Student: How does an antibody grip a surface where charged and polar groups, already well served by water, lie beside a few greasy side chains? The target is the S1 motif domain of polyribonucleotide nucleotidyltransferase from Lactococcus lactis subsp. lactis.

Target sequence: GEIYDAKVVRIESFGAFVNLFGKQDAMVHISEMAWARTENVEDVVKLGDTVKVKIMKIDDKGRVDASMR

Starting antibody Fv: VH: QVQLVQSGAEVKKPGSSVKVSCKASGYHFEYSETSWVRQAPGQGLEYLGIINIYSGEINYNEKFKGRVTITADKSTSTAYMELSSLRSEDTAVYYCARPDYTKGGKGGVMGVWGQGTMVTVSS VL: DVVMTQSPLSLPVTLGQPASISCRSSQSVLTSNGYNYLYWFQQRPGQSPRRLIYKGSNRDSGVPDRFSGSGSGTDFTLKISRVEAEDVGVYYCMQTLQYPVTFGQGTKLEIK

Predicted complex (target, then binder):
């Protein structure tokens, strides 16, 4: 539930991967990038941006999901 | 190469239900969304709903008063739309569609469409 | 609901001549980030819809250069610079900024 600063390190069509400055990466899904609908990831973020994220969950495969909403 | 394949045509009686499937291939189904749109003969396009497969969140067109149920099965990459309490005015072609977003910001909503499923409701 | 109104609803066009279709929304479809969530679809007889234009003015891959979209906010236009026989069909605008997603009524393009 806490908010972290994170750096965008990879962009995919479905989301962006961000680094939480402790070697932990998280994925921000395109639906979690803004309260309004986002049609393309790059409408909201670019490689190297620092963004604020909240950790949502760890999925069955150990991937960390985060939100920018 | 076919990316969305829908189930076959159906003939139904009023009061029954129909469940249309939309089998996806060739993309990250679990990170995507599936839209459902119908078209009565000679009429325009009408939105039924969208499922965000990643989150499980669904937006329904309230016009249908809960008669539409949209689901997805990640293990089979298949989305479903079920319409209950069928009426003759539900006779239509039902389409599924998905976005075709790419790296670099091209594409968007409903870029890929299924072939359509004709549902005929008659007594 | 955002009402999408197309004009004209029937568009007979001489082969080789330009065509223009208007789409007006009852509310703005422009996002705070400056994107118009407005899309144009073509439906040829007997086929599924095909998206031609995304975000108001961006032509999809494989769509001929003779198609162009313009406009912003509430007033949008699809133009075909020179109509060909293959362009026969019904054209729809659609907005996704507000749920429910809504379509225009359609414009039937025919060769006269």
């Amino acid at each position: 539930g806490e908010i972290y600063d994170a750096k965008v390190v990879r962009i995919e069509s479905f989301g962006a991967f961000v680094n939480l400055f402790g070697k932990q990466d998280a994925m921000v899904h395109i639906s979690e990038m803004a309260w309004a609908r986002t049609e393309n990831v790059e409408d909201v973020v670019k490689l190297g941006d620092t963004v604020k994220v909240k950790i949502m969950k760890i999925d069955d495969k150990g991937r960390v999901d985060a939100s920018m909403r | 190469q076919v990316q969305l394949v829908q189930s076959g045509a159906e003939v139904k009686k009023p009061g029954s239900s129909v469940k249309v499937s939309c089998k996806a291939s060739g993309y990250h189904f679990e990170y995507s969304e599936t839209s459902w749109v119908r078209q009565a003969p000679g009429q325009g396009l009408e939105y039924l709903g969208i499922i965000n497969i990643y989150s499980g969140e669904i937006n329904y067109n309230e016009k249908f008063k809960g008669r539409v149920t949209i689901t997805a099965d990640k293990s089979t990459s298949t989305a479903y739309m079920e319409l209950s309490s069928l009426r003759s005015e539900d006779t239509a072609v039902y389409y599924c569609a998905r976005p075709d977003y790419t790296k670099g910001g091209k594409g968007g909503v409903m870029g890929v469409w299924g072939q359509g499923t004709m549902v005929t409701v008659s007594s | 609901d955002v009402v999408m109104t197309q004009s004209p609803l029937s568009l007979p066009v001489t082969l080789g001549q330009p065509a223009s279709i208007s789409c007006r929304s009852s509310q703005s479809v422009l996002t705070s980030n400056g994107y118009n969530y407005l899309y144009w679809f073509q439906q040829r007889p007997g086929q599924s819809p095909r998206r031609l234009i995304y975000k108001g003015s961006n032509r999809d891959s494989g769509v001929p250069d003779r198609f162009s979209g313009s406009g912003s906010g509430t007033d949008f236009t699809l133009k075909i610079s020179r109509v060909e026989a293959e362009d026969v069909g019904v054209y729809y605008c659609m907005q996704t900024l507000q749920y429910p997603v809504t379509f225009g009524q359609g414009t039937k393009l025919e060769i006269k």

Tutor: It has to offer polar partners in place of the water it displaces, and cover the greasy parts. The structures and binding effects here are all computed, and none is measured. Binder residues are labelled heavy or light and numbered sequentially along each chain; unlabelled residues belong to the target. Each change is made on the incumbent, the best design so far, and judged against it.

Student: What does heavy Y54->H do in CDR-H2?

Tutor: Predicted binding is weaker, so the start remains the incumbent. The tyrosine lies against M27 and H29 and hydrogen bonds to D65, all on the target's strands. Histidine may be too short to do both jobs, though this design cannot be placed reliably.

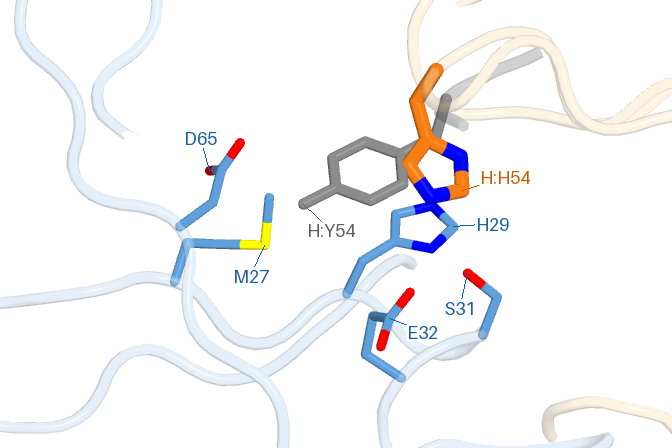
Heavy Y54->H, laid onto the earlier design's pose, with the old side chain gray, the new one orange and target M27, H29 and D65 among the residues in blue. Only one of the repeated predictions is pictured each time, with dashes for its possible hydrogen bonds; the discussion ignores those that don't recur across predictions.

Student: And light Y35->F, in CDR-L1?

Tutor: That is a predicted gain, and it becomes the incumbent. Either ring rests against D43 on a target helix. The hydroxyl seems dispensable, but the unchanged contact does not explain why removing it helps.

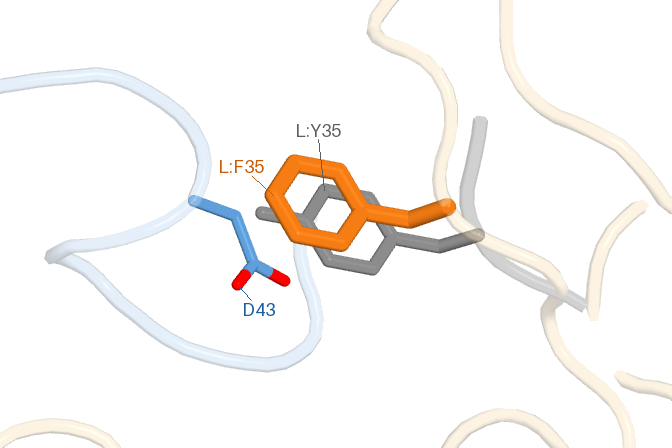
Light Y35->F beside target D43.

Student: What about light N33->L in the same loop?

Tutor: Predicted binding is much stronger, and the change is carried forward. Asparagine only grazes D43, while leucine grazes D43 and V44. Elsewhere, heavy Y101 shifts from I30 to F14, and light Y37 loses a hydrogen bond to D43. A nonpolar neighbor may suit V44, though such faint contact hardly accounts for so large an effect.

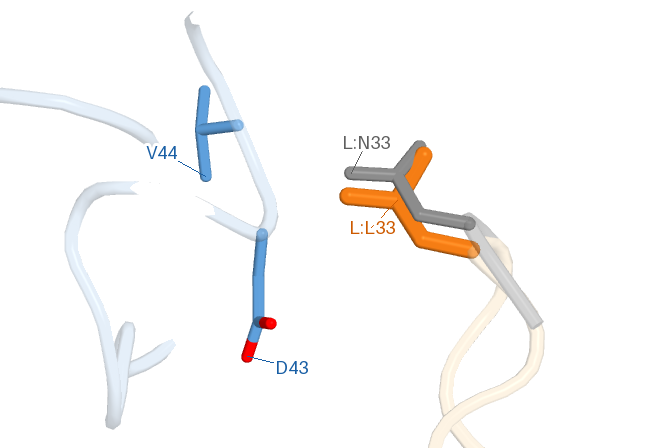
Light N33->L near target D43 and V44.

Student: How does heavy Y54->V fare?

Tutor: It brings a large predicted loss. No dependable binding geometry emerges, but a short, branched hydrocarbon cannot replace the hydrogen bond to D65 and probably covers less of M27 and H29.

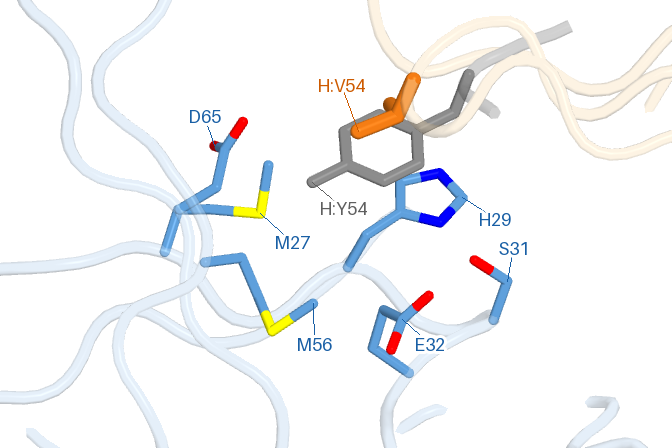
Heavy Y54->V with target M27, H29, M56 and D65.

Student: What happens with light Y39->N, in CDR-L1?

Tutor: It is computed to be highly unfavorable. The tyrosine both presses against the target's loop residue E39 and hydrogen bonds to it. Asparagine can donate hydrogen bonds too, but presumably falls short of the carboxylate; how this design sits is uncertain.

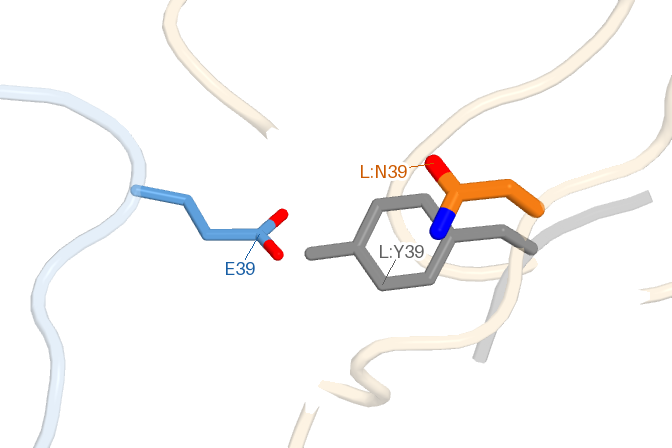
Light Y39->N with target E39.

Student: And heavy Y54->N?

Tutor: Predicted binding is much weaker, with no trustworthy pose to inspect. Polarity alone apparently cannot stand in for a ring that spans M27 and H29 while holding a hydroxyl out to D65.

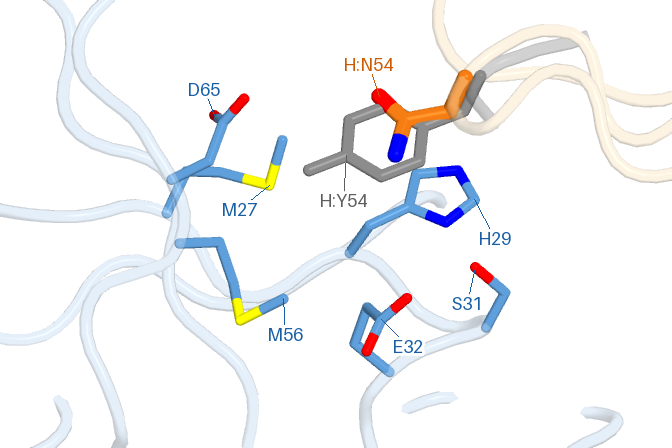
Heavy Y54->N with target M27, H29, M56 and D65.

Student: In CDR-H3, what does heavy Y101->F do?

Tutor: It gives a predicted loss, so tyrosine stays. Both residues lean on S13 and F14 and make a backbone hydrogen bond to S13, which leaves the difference unexplained. The same removal of a hydroxyl is favored at light position 35, so each tyrosine needs its own judgment.

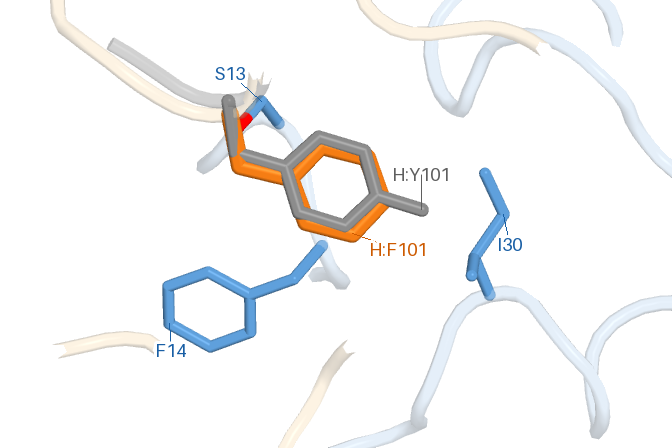
Heavy Y101->F near target S13, F14 and I30.

Student: What about light T96->S, in CDR-L3?

Tutor: The predicted loss is large. Threonine just brushes R37 and E39, whereas serine hydrogen bonds to E39. Heavy Y101 also gains a hydrogen bond to R37 and contact with E39, and heavy G104 gains a backbone bond to E42. However, heavy Y101 gives up its packing against S13 and F14. The new polar contacts may not repay that, since they partly replace bonds to water.

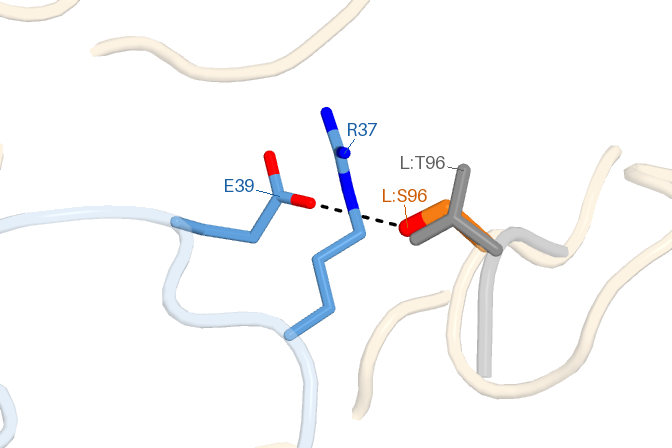
Light T96->S beside target R37 and E39.

Student: How does heavy V109->W in CDR-H3 turn out?

Tutor: Predicted binding is far weaker. Valine sits against E39 and makes a backbone hydrogen bond to it. Tryptophan touches both R37 and E39 and has a hydrogen bond to E39, but the valine's backbone bond is gone, as is the bond from light Y37 to the E39 backbone. The bulky indole probably disturbs the fit around this loop.

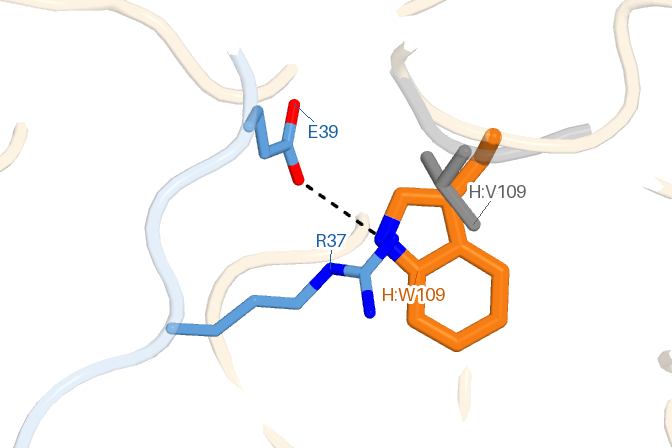
Heavy V109->W with target R37 and E39.

Student: What follows from heavy Y31->G, in CDR-H1?

Tutor: A large predicted loss. The tyrosine covers F14, M27 and H29 and makes a backbone hydrogen bond to H29. The glycine design has no reliable placement, but it likely leaves this patch uncovered and loosens the binder's loop.

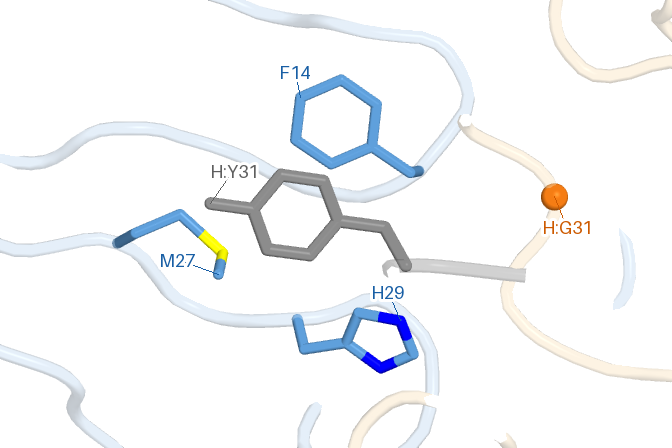
Heavy Y31->G, laid onto the earlier design's pose, with target F14, M27 and H29.

Student: And heavy Y31->T?

Tutor: This too is computed to be very unfavorable. Threonine keeps the F14 contact and the backbone bond to H29, yet no longer packs against M27 or H29. That suggests the breadth of the ring matters, beyond anything the backbone provides.

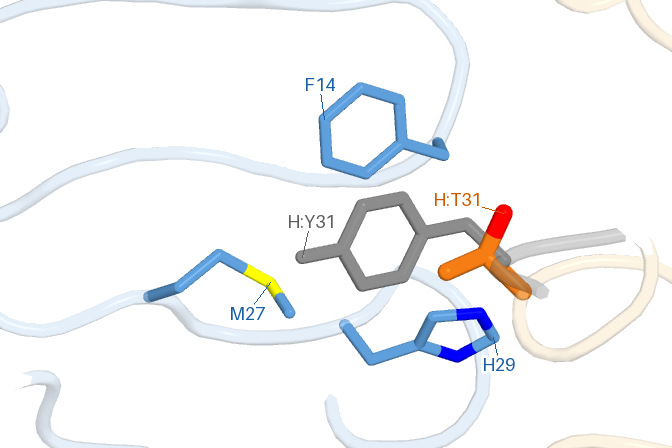
Heavy Y31->T with target F14, M27 and H29.

Student: What does heavy Y54->K do?

Tutor: Predicted binding is much weaker. Lysine could in principle pair with D65, the tyrosine's hydrogen bond partner, but no convincing pose supports that. A flexible charged chain is probably a poor substitute for a flat ring against M27 and H29.

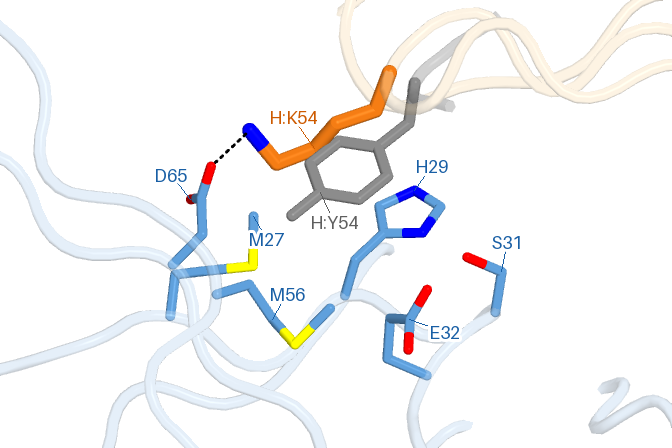
Heavy Y54->K with target M27, H29, M56 and D65.

Student: How about heavy I50->V, in CDR-H2?

Tutor: It produces a large predicted loss. Isoleucine makes glancing contact with R37; valine has no lasting contact with the target, while light Y99 gains a hydrogen bond to R37. These shifts do not explain the size of the loss. Perhaps the extra carbon supports neighboring binder residues.

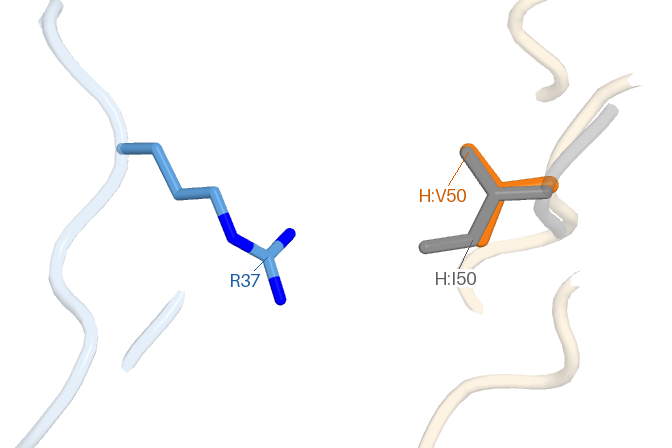
Heavy I50->V near target R37.

Student: And heavy G108->S, in CDR-H3?

Tutor: The change is computed to be unfavorable. Glycine forms a hydrogen bond with E39, backbone to backbone, whereas serine only skims that residue. Having no side chain may let the loop bend or approach as that bond requires.

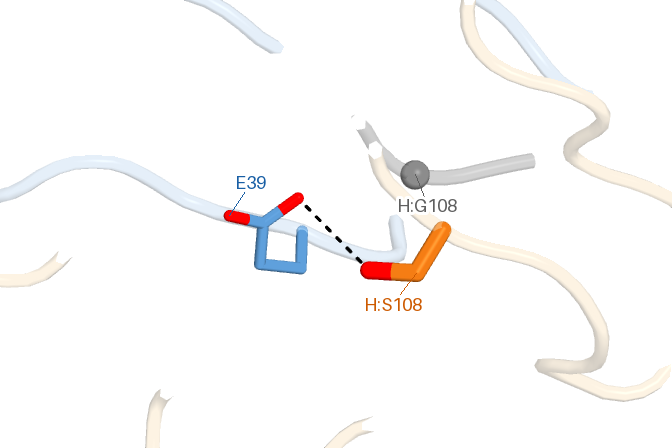
Heavy G108->S beside target E39.

Student: What happens with light T96->L?

Tutor: Predicted binding is stronger, and this design becomes the incumbent. Where threonine hardly reaches R37 and E39, leucine nestles against both. Arginine and glutamate have hydrocarbon stems beneath their charges, and covering those may be worth more here than the hydrogen bond serine offers.

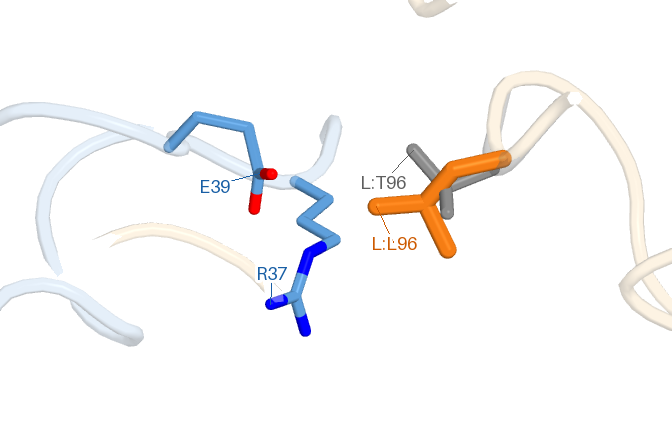
Light T96->L beside target R37 and E39.

Student: In CDR-L2, what does light K55->Y do?

Tutor: It causes a large predicted loss. Lysine hydrogen bonds to N40 and forms a salt bridge with D43. Tyrosine lies against E39 and D43 and hydrogen bonds to D43, but has no charge to offer. Nearby, a backbone bond to N40 passes from heavy K106 to heavy G107, and heavy V109 stops packing against E39. Light Y37 gains contact with R37 but loses its bond to the E39 backbone. Both the missing charge and this rearrangement may contribute.

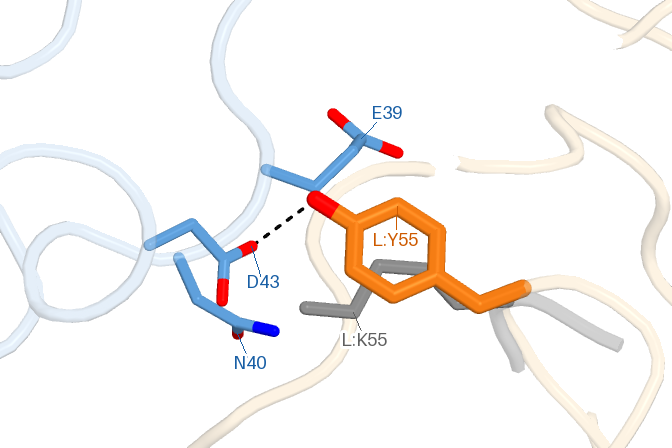
Light K55->Y with target E39, N40 and D43.

Student: And light K55->S?

Tutor: Predicted binding is again far weaker. Serine holds neither N40 nor D43. Heavy K106 loses its backbone bond to N40 and light L96 its packing against E39, though light Y37 gains contact with R37. With both a large and a small neutral residue disfavored, lysine's positive charge at the end of a long chain looks important.

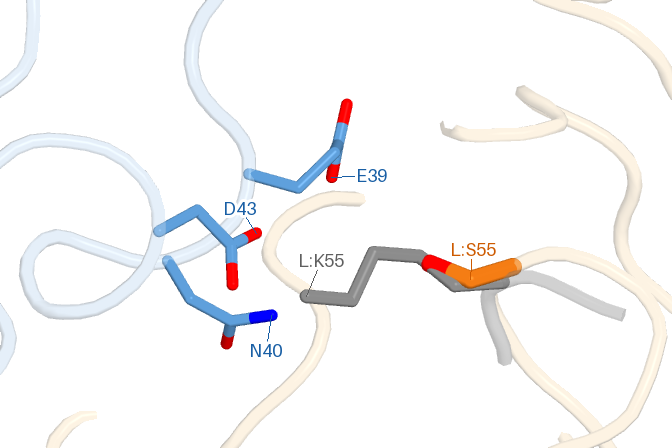
Light K55->S with target E39, N40 and D43.

Student: What about heavy H28->K, in CDR-H1?

Tutor: Predicted binding is essentially unchanged, and the incumbent stays. Histidine rests on F14, while lysine finds no consistent partner, so that contact appears to contribute little.

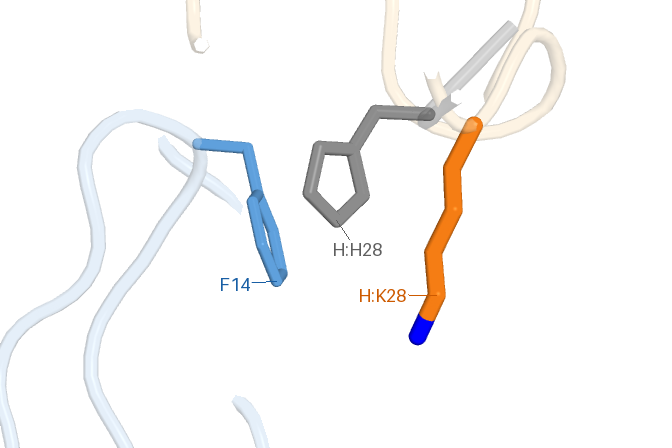
Heavy H28->K near target F14.

Student: Which design is best overall?

Tutor: The one combining light Y35->F, light N33->L and light T96->L. Its predicted binding is much stronger than the start's, and its interface is modelled with confidence.

Its sequence: VH: QVQLVQSGAEVKKPGSSVKVSCKASGYHFEYSETSWVRQAPGQGLEYLGIINIYSGEINYNEKFKGRVTITADKSTSTAYMELSSLRSEDTAVYYCARPDYTKGGKGGVMGVWGQGTMVTVSS VL: DVVMTQSPLSLPVTLGQPASISCRSSQSVLTSLGFNYLYWFQQRPGQSPRRLIYKGSNRDSGVPDRFSGSGSGTDFTLKISRVEAEDVGVYYCMQLLQYPVTFGQGTKLEIK

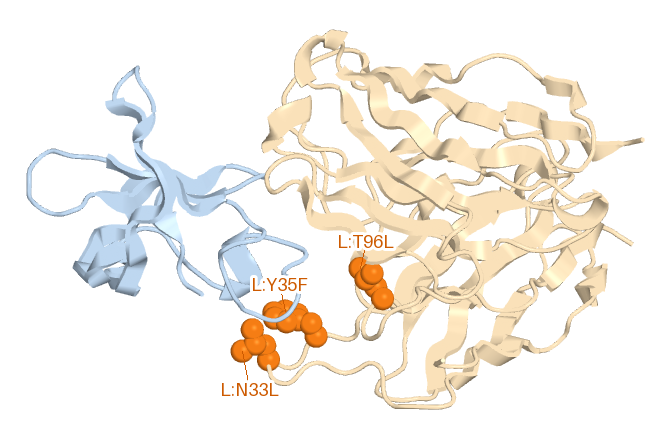
The whole final complex, with the target pale blue, the binder pale orange and the side chains that differ from the start as orange spheres.

Student: So what does this target want from a binder?

Tutor: The predictions favor tyrosines at heavy 31 and heavy 54, covering the patch around F14, M27 and H29 and, in the best design, hydrogen bonding to R63 and D65 respectively. They also prefer tyrosine to phenylalanine at heavy 101, beside S13 and F14.

Around E39, they favor a close fit: hydrogen bonds from light Y37 and light Y39, backbone bonds from heavy G108 and heavy V109, and leucine at light 96 against R37 and E39. Near D43, they favor lysine at light 55 for the salt bridge, with nonpolar leucine and phenylalanine at light 33 and 35. Heavy E33 pairs with R37 and heavy N52 bonds to S31, though no change tests these two or light Y37. Heavy 28 tolerates lysine.

The predictions argue against shrinking the tyrosines at heavy 31, heavy 54 and light 39, putting lysine at heavy 54, neutralizing light K55, trimming heavy I50 or light 96, and adding bulk at heavy 108 or 109. They also caution against trading established packing for extra hydrogen bonds.